Side-chain requirements of a minibinder for a halobacterial carboxypeptidase regulatory-like domain

The target, from a carboxypeptidase regulatory-like domain-containing protein of Halobacteria, had the sequence: MPITRKLRIDIGTEMTVRVRDDRRQPVEGAVVSTETKSTRTDDHGLCTLQFGAPGFWKLTAAKSPTNRVAYTPASTLVRVVPNAAALRPYRPIGSR

The starting design, a 74-residue minibinder, had the sequence: GWADIFLSKSGKYAFTILMYEEDGEPRYALNIAKGTEEAKEKMEKIVEEAENEKISFEEAVDKAEELIEELENQ

Structure prediction before any mutation:
């Protein structure tokens, strides 16, 4: 699947995260985190995040197990790009 | 942008479908943190259908959830 350069979020853009289980029910209180921030989903399984710097950020969602329920954390990579054109003081190989 | 994250109660499956907008067009990515090879192959096909505009994002999420529900029930 060609997913690399097309998965881009501008700096400061709010990303909405929804966490649901295998019965399409919201997962309340799931911890959704990045390297610098964490938040918890609400009664509807929703939260929001913003990214403060360009680069690749790991987005992780996890929920503590209960008596009958064991969640495996989910993670994915999000690319955040500069809103203004980044000035390059040297020439990377891919910039030709 | 949107992230739809699925955490199965059994702990056997965990995946994320990302959707964001680029130039007014929806774009998708699938990350499967936990699942069988069968689940991965079938979910990749579902996401590919959404990327090729054969189904909508909501249809893709519905199909992915339905698939996992079936796999958990065997």
């Amino acid at each position: 699947m060609p997913i690399t350069r097309k998965l881009r979020i501008d700096i400061g853009t709010e990303m909405t995260v929804r966490v649901r289980d295998d019965r399409r029910q919201p997962v309340e209180g799931a911890v959704v985190s990045t390297e610098t921030k964490s938040t918890r989903t609400d009664d509807h399984g929703l939260c929001t995040l913003q990214f403060g710097a360009p680069g690749f950020w790991k987005l992780t969602a996890a929920k503590s197990p209960t008596n009958r329920v064991a969640y495996t954390p989910a993670s994915t990579l999000v690319r955040v790009v500069p809103n203004a054109a980044a000035l390059r003081p040297y020439r990377p190989i891919g910039s030709r | 942008g949107w992230a739809d994250i699925f955490l199965s109660k059994s702990g056997k499956y965990a995946f994320t479908i990302l959707m964001y907008e680029e130039d007014g067009e929806p774009r998708y990515a699938l990350n499967i943190a936990k699942g069988t090879e069968e689940a991965k192959e079938k979910m990749e096909k579902i996401v590919e259908e959404a990327e090729n505009e054969k189904i909508s994002f909501e249809e893709a999420v519905d199909k992915a959830e339905e698939l996992i529900e079936e796999l958990e029930n065997q």

The site lay along the edge of a target β-sheet. The binder's first strand paired with the backbone of target Thr16, Arg18 and Arg20, placing side chains against a hydrophobic patch formed by target Val17, Val19, Ala61 and Ala74. The following binder loop met the target loops around Asp22 and Ala70, while the second and third strands covered target Thr72, Ala74 and Thr76. All structures and effects on binding were computed by a predictive model, and none was measured.

The first variant carried Glu51→Val in the binder's first helix, where the glutamate only grazed target Ile3. The binder ended up with far weaker predicted binding than the starting design, and no reliable complex emerged. So marginal a contact did not explain the loss, although valine's low helix propensity may have contributed.

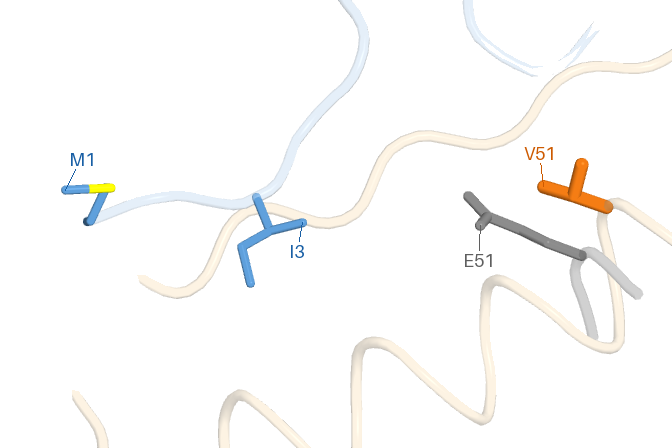
Binder Glu51→Val near target Met1 and Ile3, with the old side chain in gray, the new one in orange and target residues in blue. Dashes in these pictures mark polar contacts in a single prediction; some don't hold up in repeat predictions, and the text doesn't count them.

Glu44→Ser altered a residue of the same helix that had no consistent contact with the target. The predicted outcome was essentially no change, and the starting design remained the current lead. The serine brushed target Met1, Pro2 and Ile3, apparently too lightly to matter.

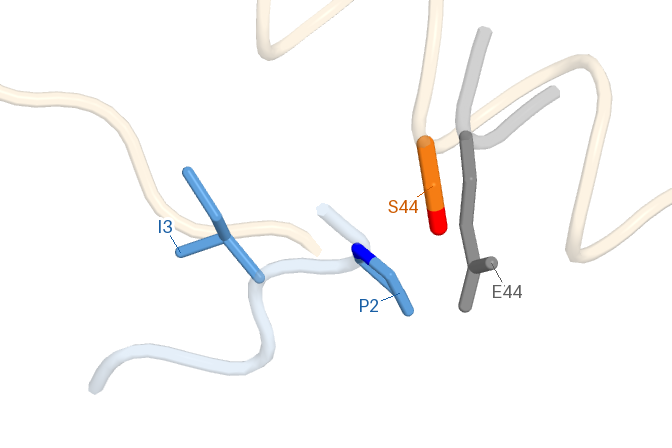
Binder Glu44→Ser near target Pro2 and Ile3.

Ala33→Ser changed a third-strand residue that rested on target Ala74. Its computed effect on binding was favorable, and the variant became the current lead. The serine preserved that contact and added a hydrogen bond to the backbone of target Ser75. Its hydroxyl probably satisfied a polar group while demanding little extra room.

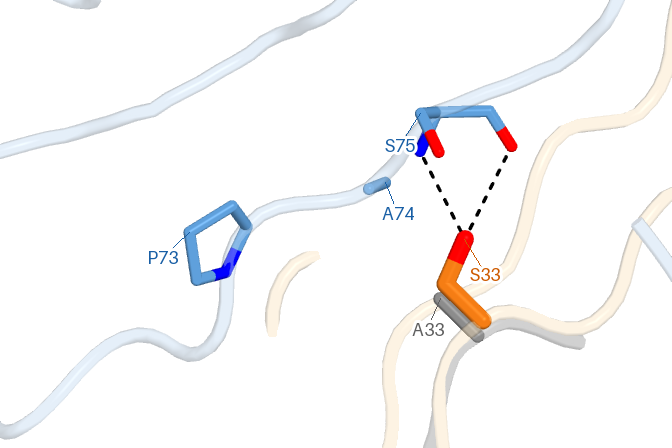
Binder Ala33→Ser with target Pro73, Ala74 and Ser75.

On the same strand, Asn31→Pro replaced a residue lying against target Thr76. Predicted binding deteriorated sharply, and the binder could not be placed with confidence. Proline lacks an amide hydrogen and constrains the backbone, so it may have distorted the sheet.

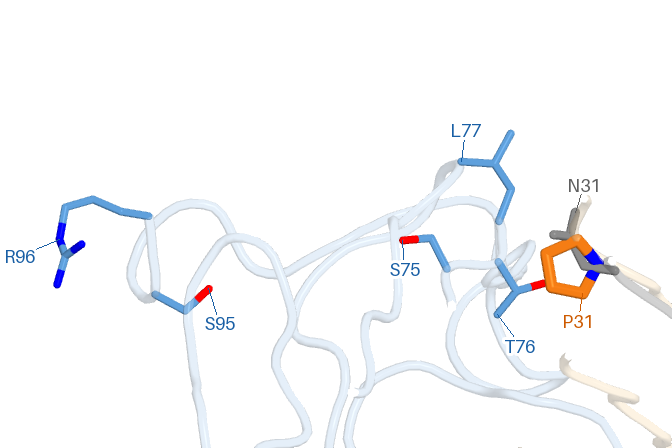
Binder Asn31→Pro with target Ser75, Thr76 and Leu77.

Ile5→Val and Leu7→Ala were made together in the binder's first strand. The isoleucine had touched target Val17, Val19 and Ala61, and the leucine target Val19, Tyr71 and Ala74. Relative to the current lead, modelled binding fell steeply, leaving no dependable pose. Shortening both side chains probably underfilled the hydrophobic patch, though their contributions could not be separated.

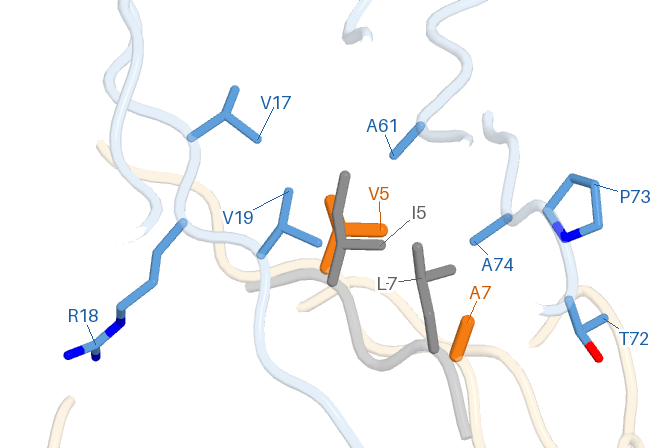
Binder Ile5→Val and Leu7→Ala with target Val17, Val19, Ala61 and Ala74.

Gly11→Tyr altered a binder loop residue whose backbone formed hydrogen bonds with target Ala70 and Thr72. This binder was expected to bind far worse, and its position was uncertain. The loop may have needed a conformation, or a close approach, that glycine most readily allows.

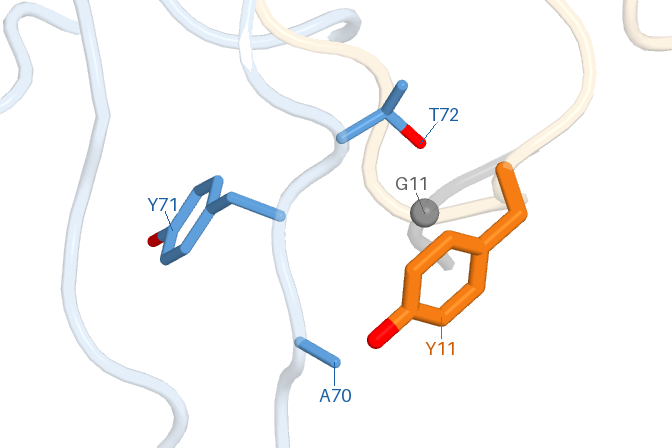
Binder Gly11→Tyr with target Ala70, Tyr71 and Thr72.

Glu22→Gln neutralized a second-strand residue that formed a salt bridge with target Arg8 in the starting design but scarcely reached it in the current lead. The predicted outcome was a large loss, without a well-defined complex. Attraction to the arginine may have mattered, but the faint contact did not account for the size of the effect.

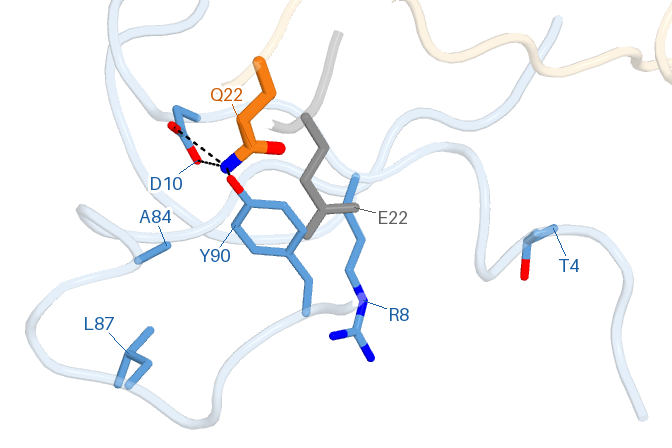
Binder Glu22→Gln with target Thr4, Arg8 and Asp10.

Ser33→Ile replaced the serine that touched target Ala74 and bonded to the backbone of target Ser75. The computed effect was strongly unfavorable, and no binding mode was established. Isoleucine could not supply the hydroxyl's hydrogen bond, and its branched side chain probably crowded the target strand.

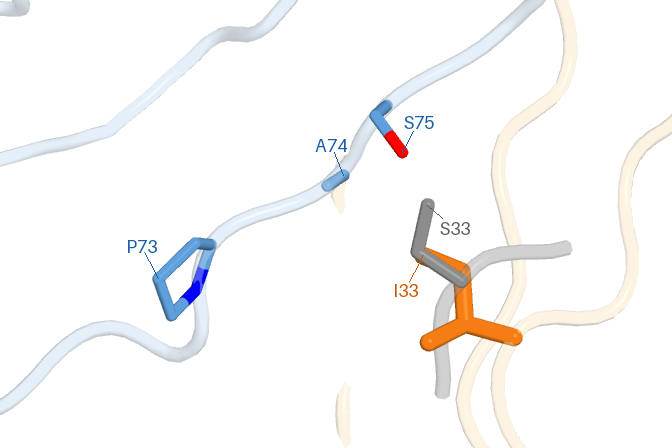
Binder Ser33→Ile with target Pro73, Ala74 and Ser75.

Another variant combined Lys9→Leu with Ser33→Leu. The loop lysine lay against target Asp21 and Val69, near the like-charged Arg23, and made backbone hydrogen bonds to target Asp22 and Ala70; the serine engaged target Ala74 and Ser75. Predicted binding deteriorated greatly, with no trustworthy pose. Any relief of charge repulsion was apparently outweighed, perhaps by bulk at binder position 33, but neither mutation was tested alone.

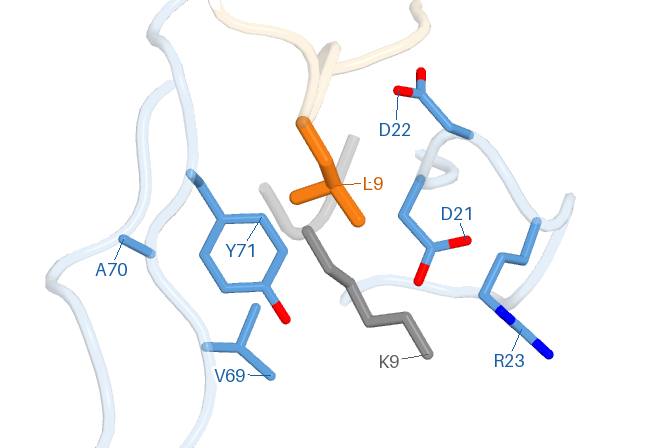
Binder Lys9→Leu with target Asp21, Asp22, Arg23 and Val69.

Ser8→Phe and Lys9→Phe changed the same lysine and its neighbor, which rested on target Asp22. Against the current lead, modelled binding dropped markedly, and the interface was unresolved. Two aromatic rings plausibly suited this charged target loop poorly.

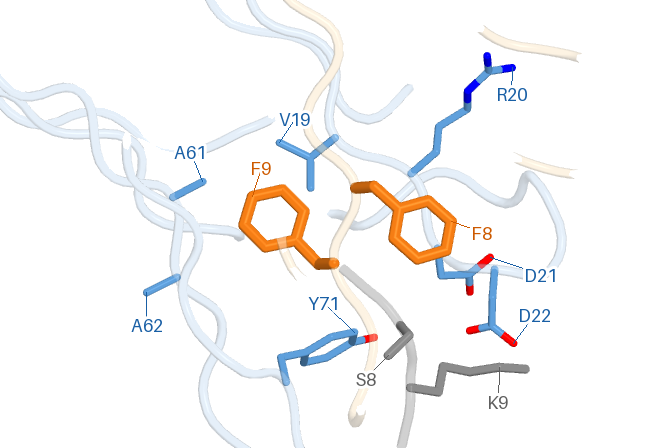
Binder Ser8→Phe and Lys9→Phe, superimposed on the earlier design's pose, with target Arg20, Asp21, Asp22 and Tyr71.

Asn31→Gln lengthened the amide side chain lying on target Thr76. The binder ended up with weaker predicted binding. The glutamine still touched Thr76, and binder Lys9 gained contact with target Tyr71, but binder Leu18 lost contact with target Met15. The longer side chain may have shifted the sheet, although these contacts offered no clear explanation.

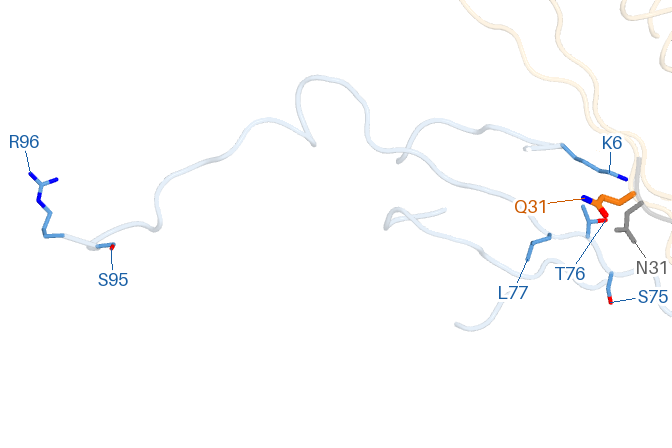
Binder Asn31→Gln with target Ser75, Thr76 and Leu77.

Lys34→Arg exchanged one basic residue for another where the third strand met target Thr72. The outcome for predicted engagement was a severe loss, with no reliable placement. Because charge was conserved, the broader guanidinium group may have been responsible, but the contacts did not settle this.

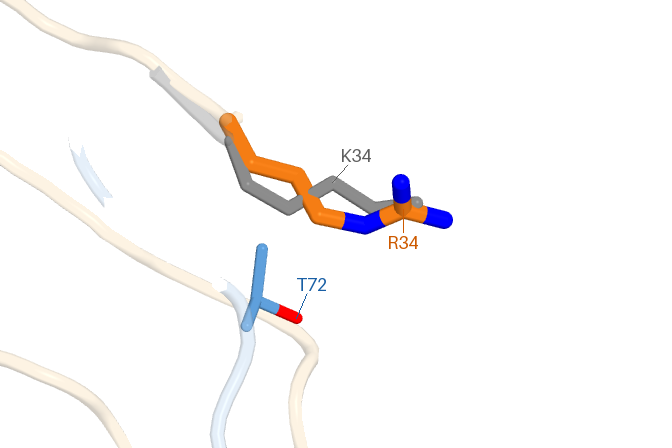
Binder Lys34→Arg with target Thr72.

Gly1→Ala was paired with Ala14→Ile. The glycine shared a backbone hydrogen bond with target Thr16, and the second-strand alanine sat against target Thr72 and Ala74. The pair was computed to be highly unfavorable and yielded no convincing complex. Crowding by isoleucine was a plausible cause, though an effect of the terminal mutation could not be excluded.

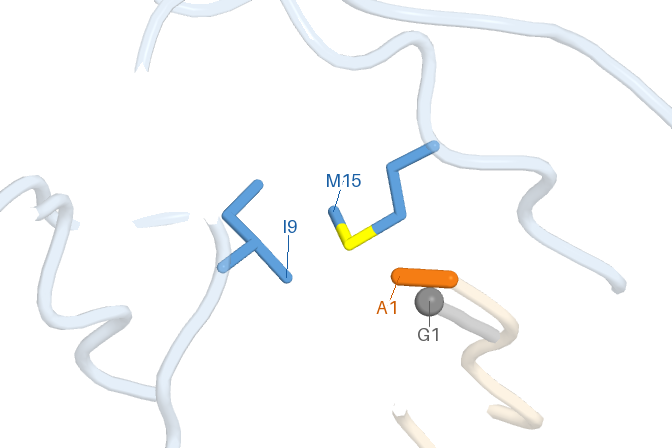
Binder Gly1→Ala with target Ile9 and Met15.

Ser8→Tyr changed only the loop serine beside target Asp22. Expected binding deteriorated substantially, and the pose became uncertain. Together with the earlier phenylalanine pair, this suggested that binder position 8 accommodated aromatic rings poorly, even one bearing a hydroxyl.

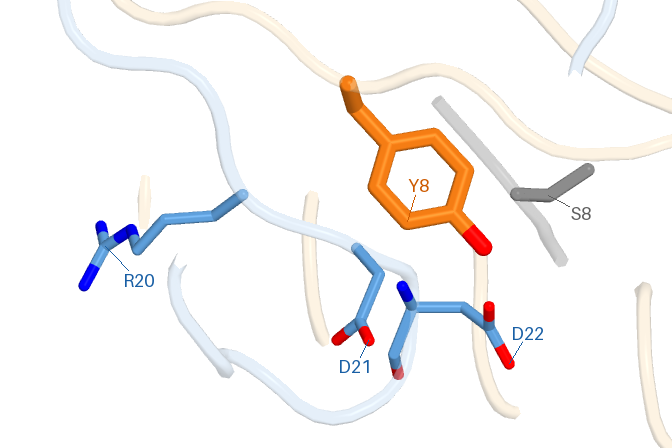
Binder Ser8→Tyr, superimposed on the earlier design's pose, with target Arg20, Asp21 and Asp22.

Gly11→Met returned to the glycine bonded to target Ala70 and Thr72. Relative to the current lead, predicted binding was far poorer, and no pose could be trusted. A flexible side chain thus fared as tyrosine had, supporting the inference that this loop depended on glycine.

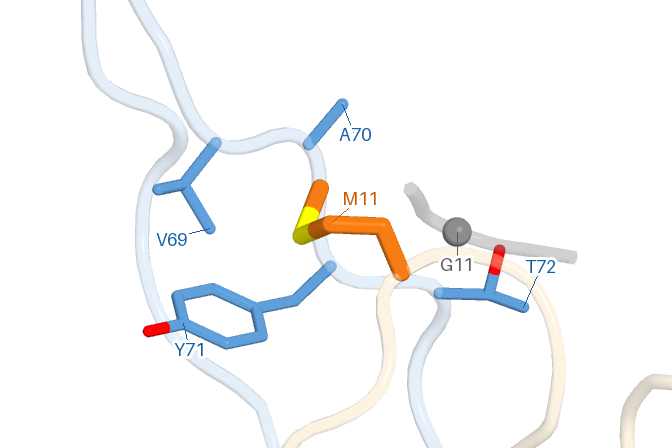
Binder Gly11→Met, superimposed on the earlier design's pose, with target Val69, Ala70, Tyr71 and Thr72.

Glu44→Ser was next combined with Glu66→Trp. Binder Glu44 had no stable target contact, while Glu66, in the second helix, only skimmed target Arg24. The binder ended up with better predicted binding and became the current lead, carrying both mutations. Trp66 lay against Arg24, Ser44 made no steady contact, and binder Leu18 lost its contact with target Met15. An indole ring can pack favorably against arginine, and Glu44→Ser alone had been neutral in the starting design, so the tryptophan was the likelier contributor, though it was never tested separately.

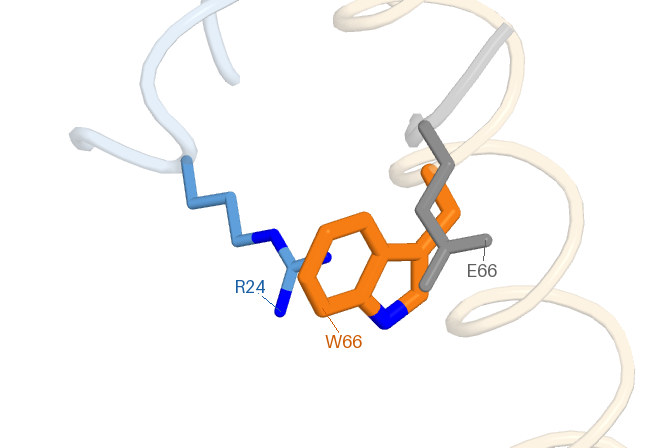
Binder Glu66→Trp with target Arg24.

Ile5→Tyr enlarged the first-strand residue that touched target Val17, Val19 and Ala61 and paired with the backbone of target Arg18 and Arg20. The predicted outcome was an improvement, and the mutation was retained. The tyrosine kept those interactions, reached target Leu59 and Ala74, and hydrogen-bonded to the Leu59 backbone. Elsewhere, binder Gly1 and Tyr20 gained hydrogen bonds to target Glu14 and Asp10, respectively, and binder Lys9 met target Tyr71, while binder Ala3 lost its packing against target Val17. The ring probably filled the hydrophobic patch more completely, with its hydroxyl anchored at the edge.

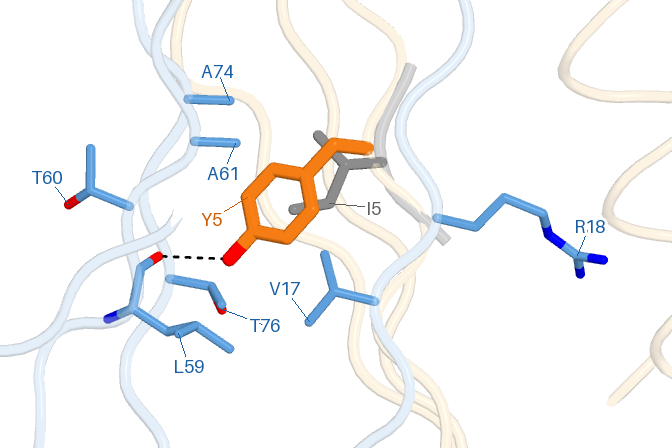
Binder Ile5→Tyr with target Val17, Leu59, Ala61 and Ala74.

This last variant, carrying Ile5→Tyr, Ala33→Ser, Glu44→Ser and Glu66→Trp, was the best overall. It had a confidently modelled interface and was predicted to bind far better than the starting design.

Its sequence was: GWADYFLSKSGKYAFTILMYEEDGEPRYALNISKGTEEAKEKMSKIVEEAENEKISFEEAVDKAEWLIEELENQ

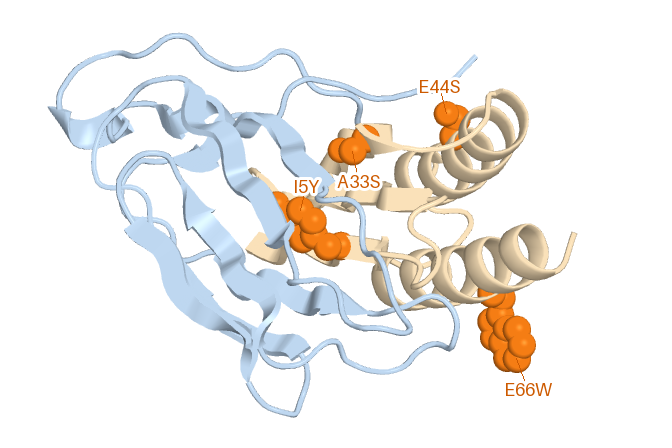
The whole final complex, with the target in pale blue, the binder in pale orange and side chains that differ from the start as orange spheres.

Taken together, the predictions favored a binder that paired its first strand with the target's sheet edge and filled the adjoining hydrophobic patch, with tyrosine at binder position 5 and leucine retained at 7. Across target Thr72 to Thr76, they favored compact residues, namely binder Ala14, Asn31 and Ser33, the last two finally hydrogen-bonding to the backbone of target Ser75. Lysine was preferred to arginine at binder position 34. The binder loop fared best with a small polar Ser8, Lys9 and Gly11, while at the periphery an acidic residue at 22 and probably an aromatic one at 66 suited target Arg8 and Arg24, respectively.

The predictions disfavored shortening binder positions 5 and 7 together, adding bulk at 8, 11, 33 and possibly 14, and placing proline or glutamine at 31. The large predicted losses with Glu51→Val and Glu22→Gln also cautioned against assuming that a residue with little target contact was free to change.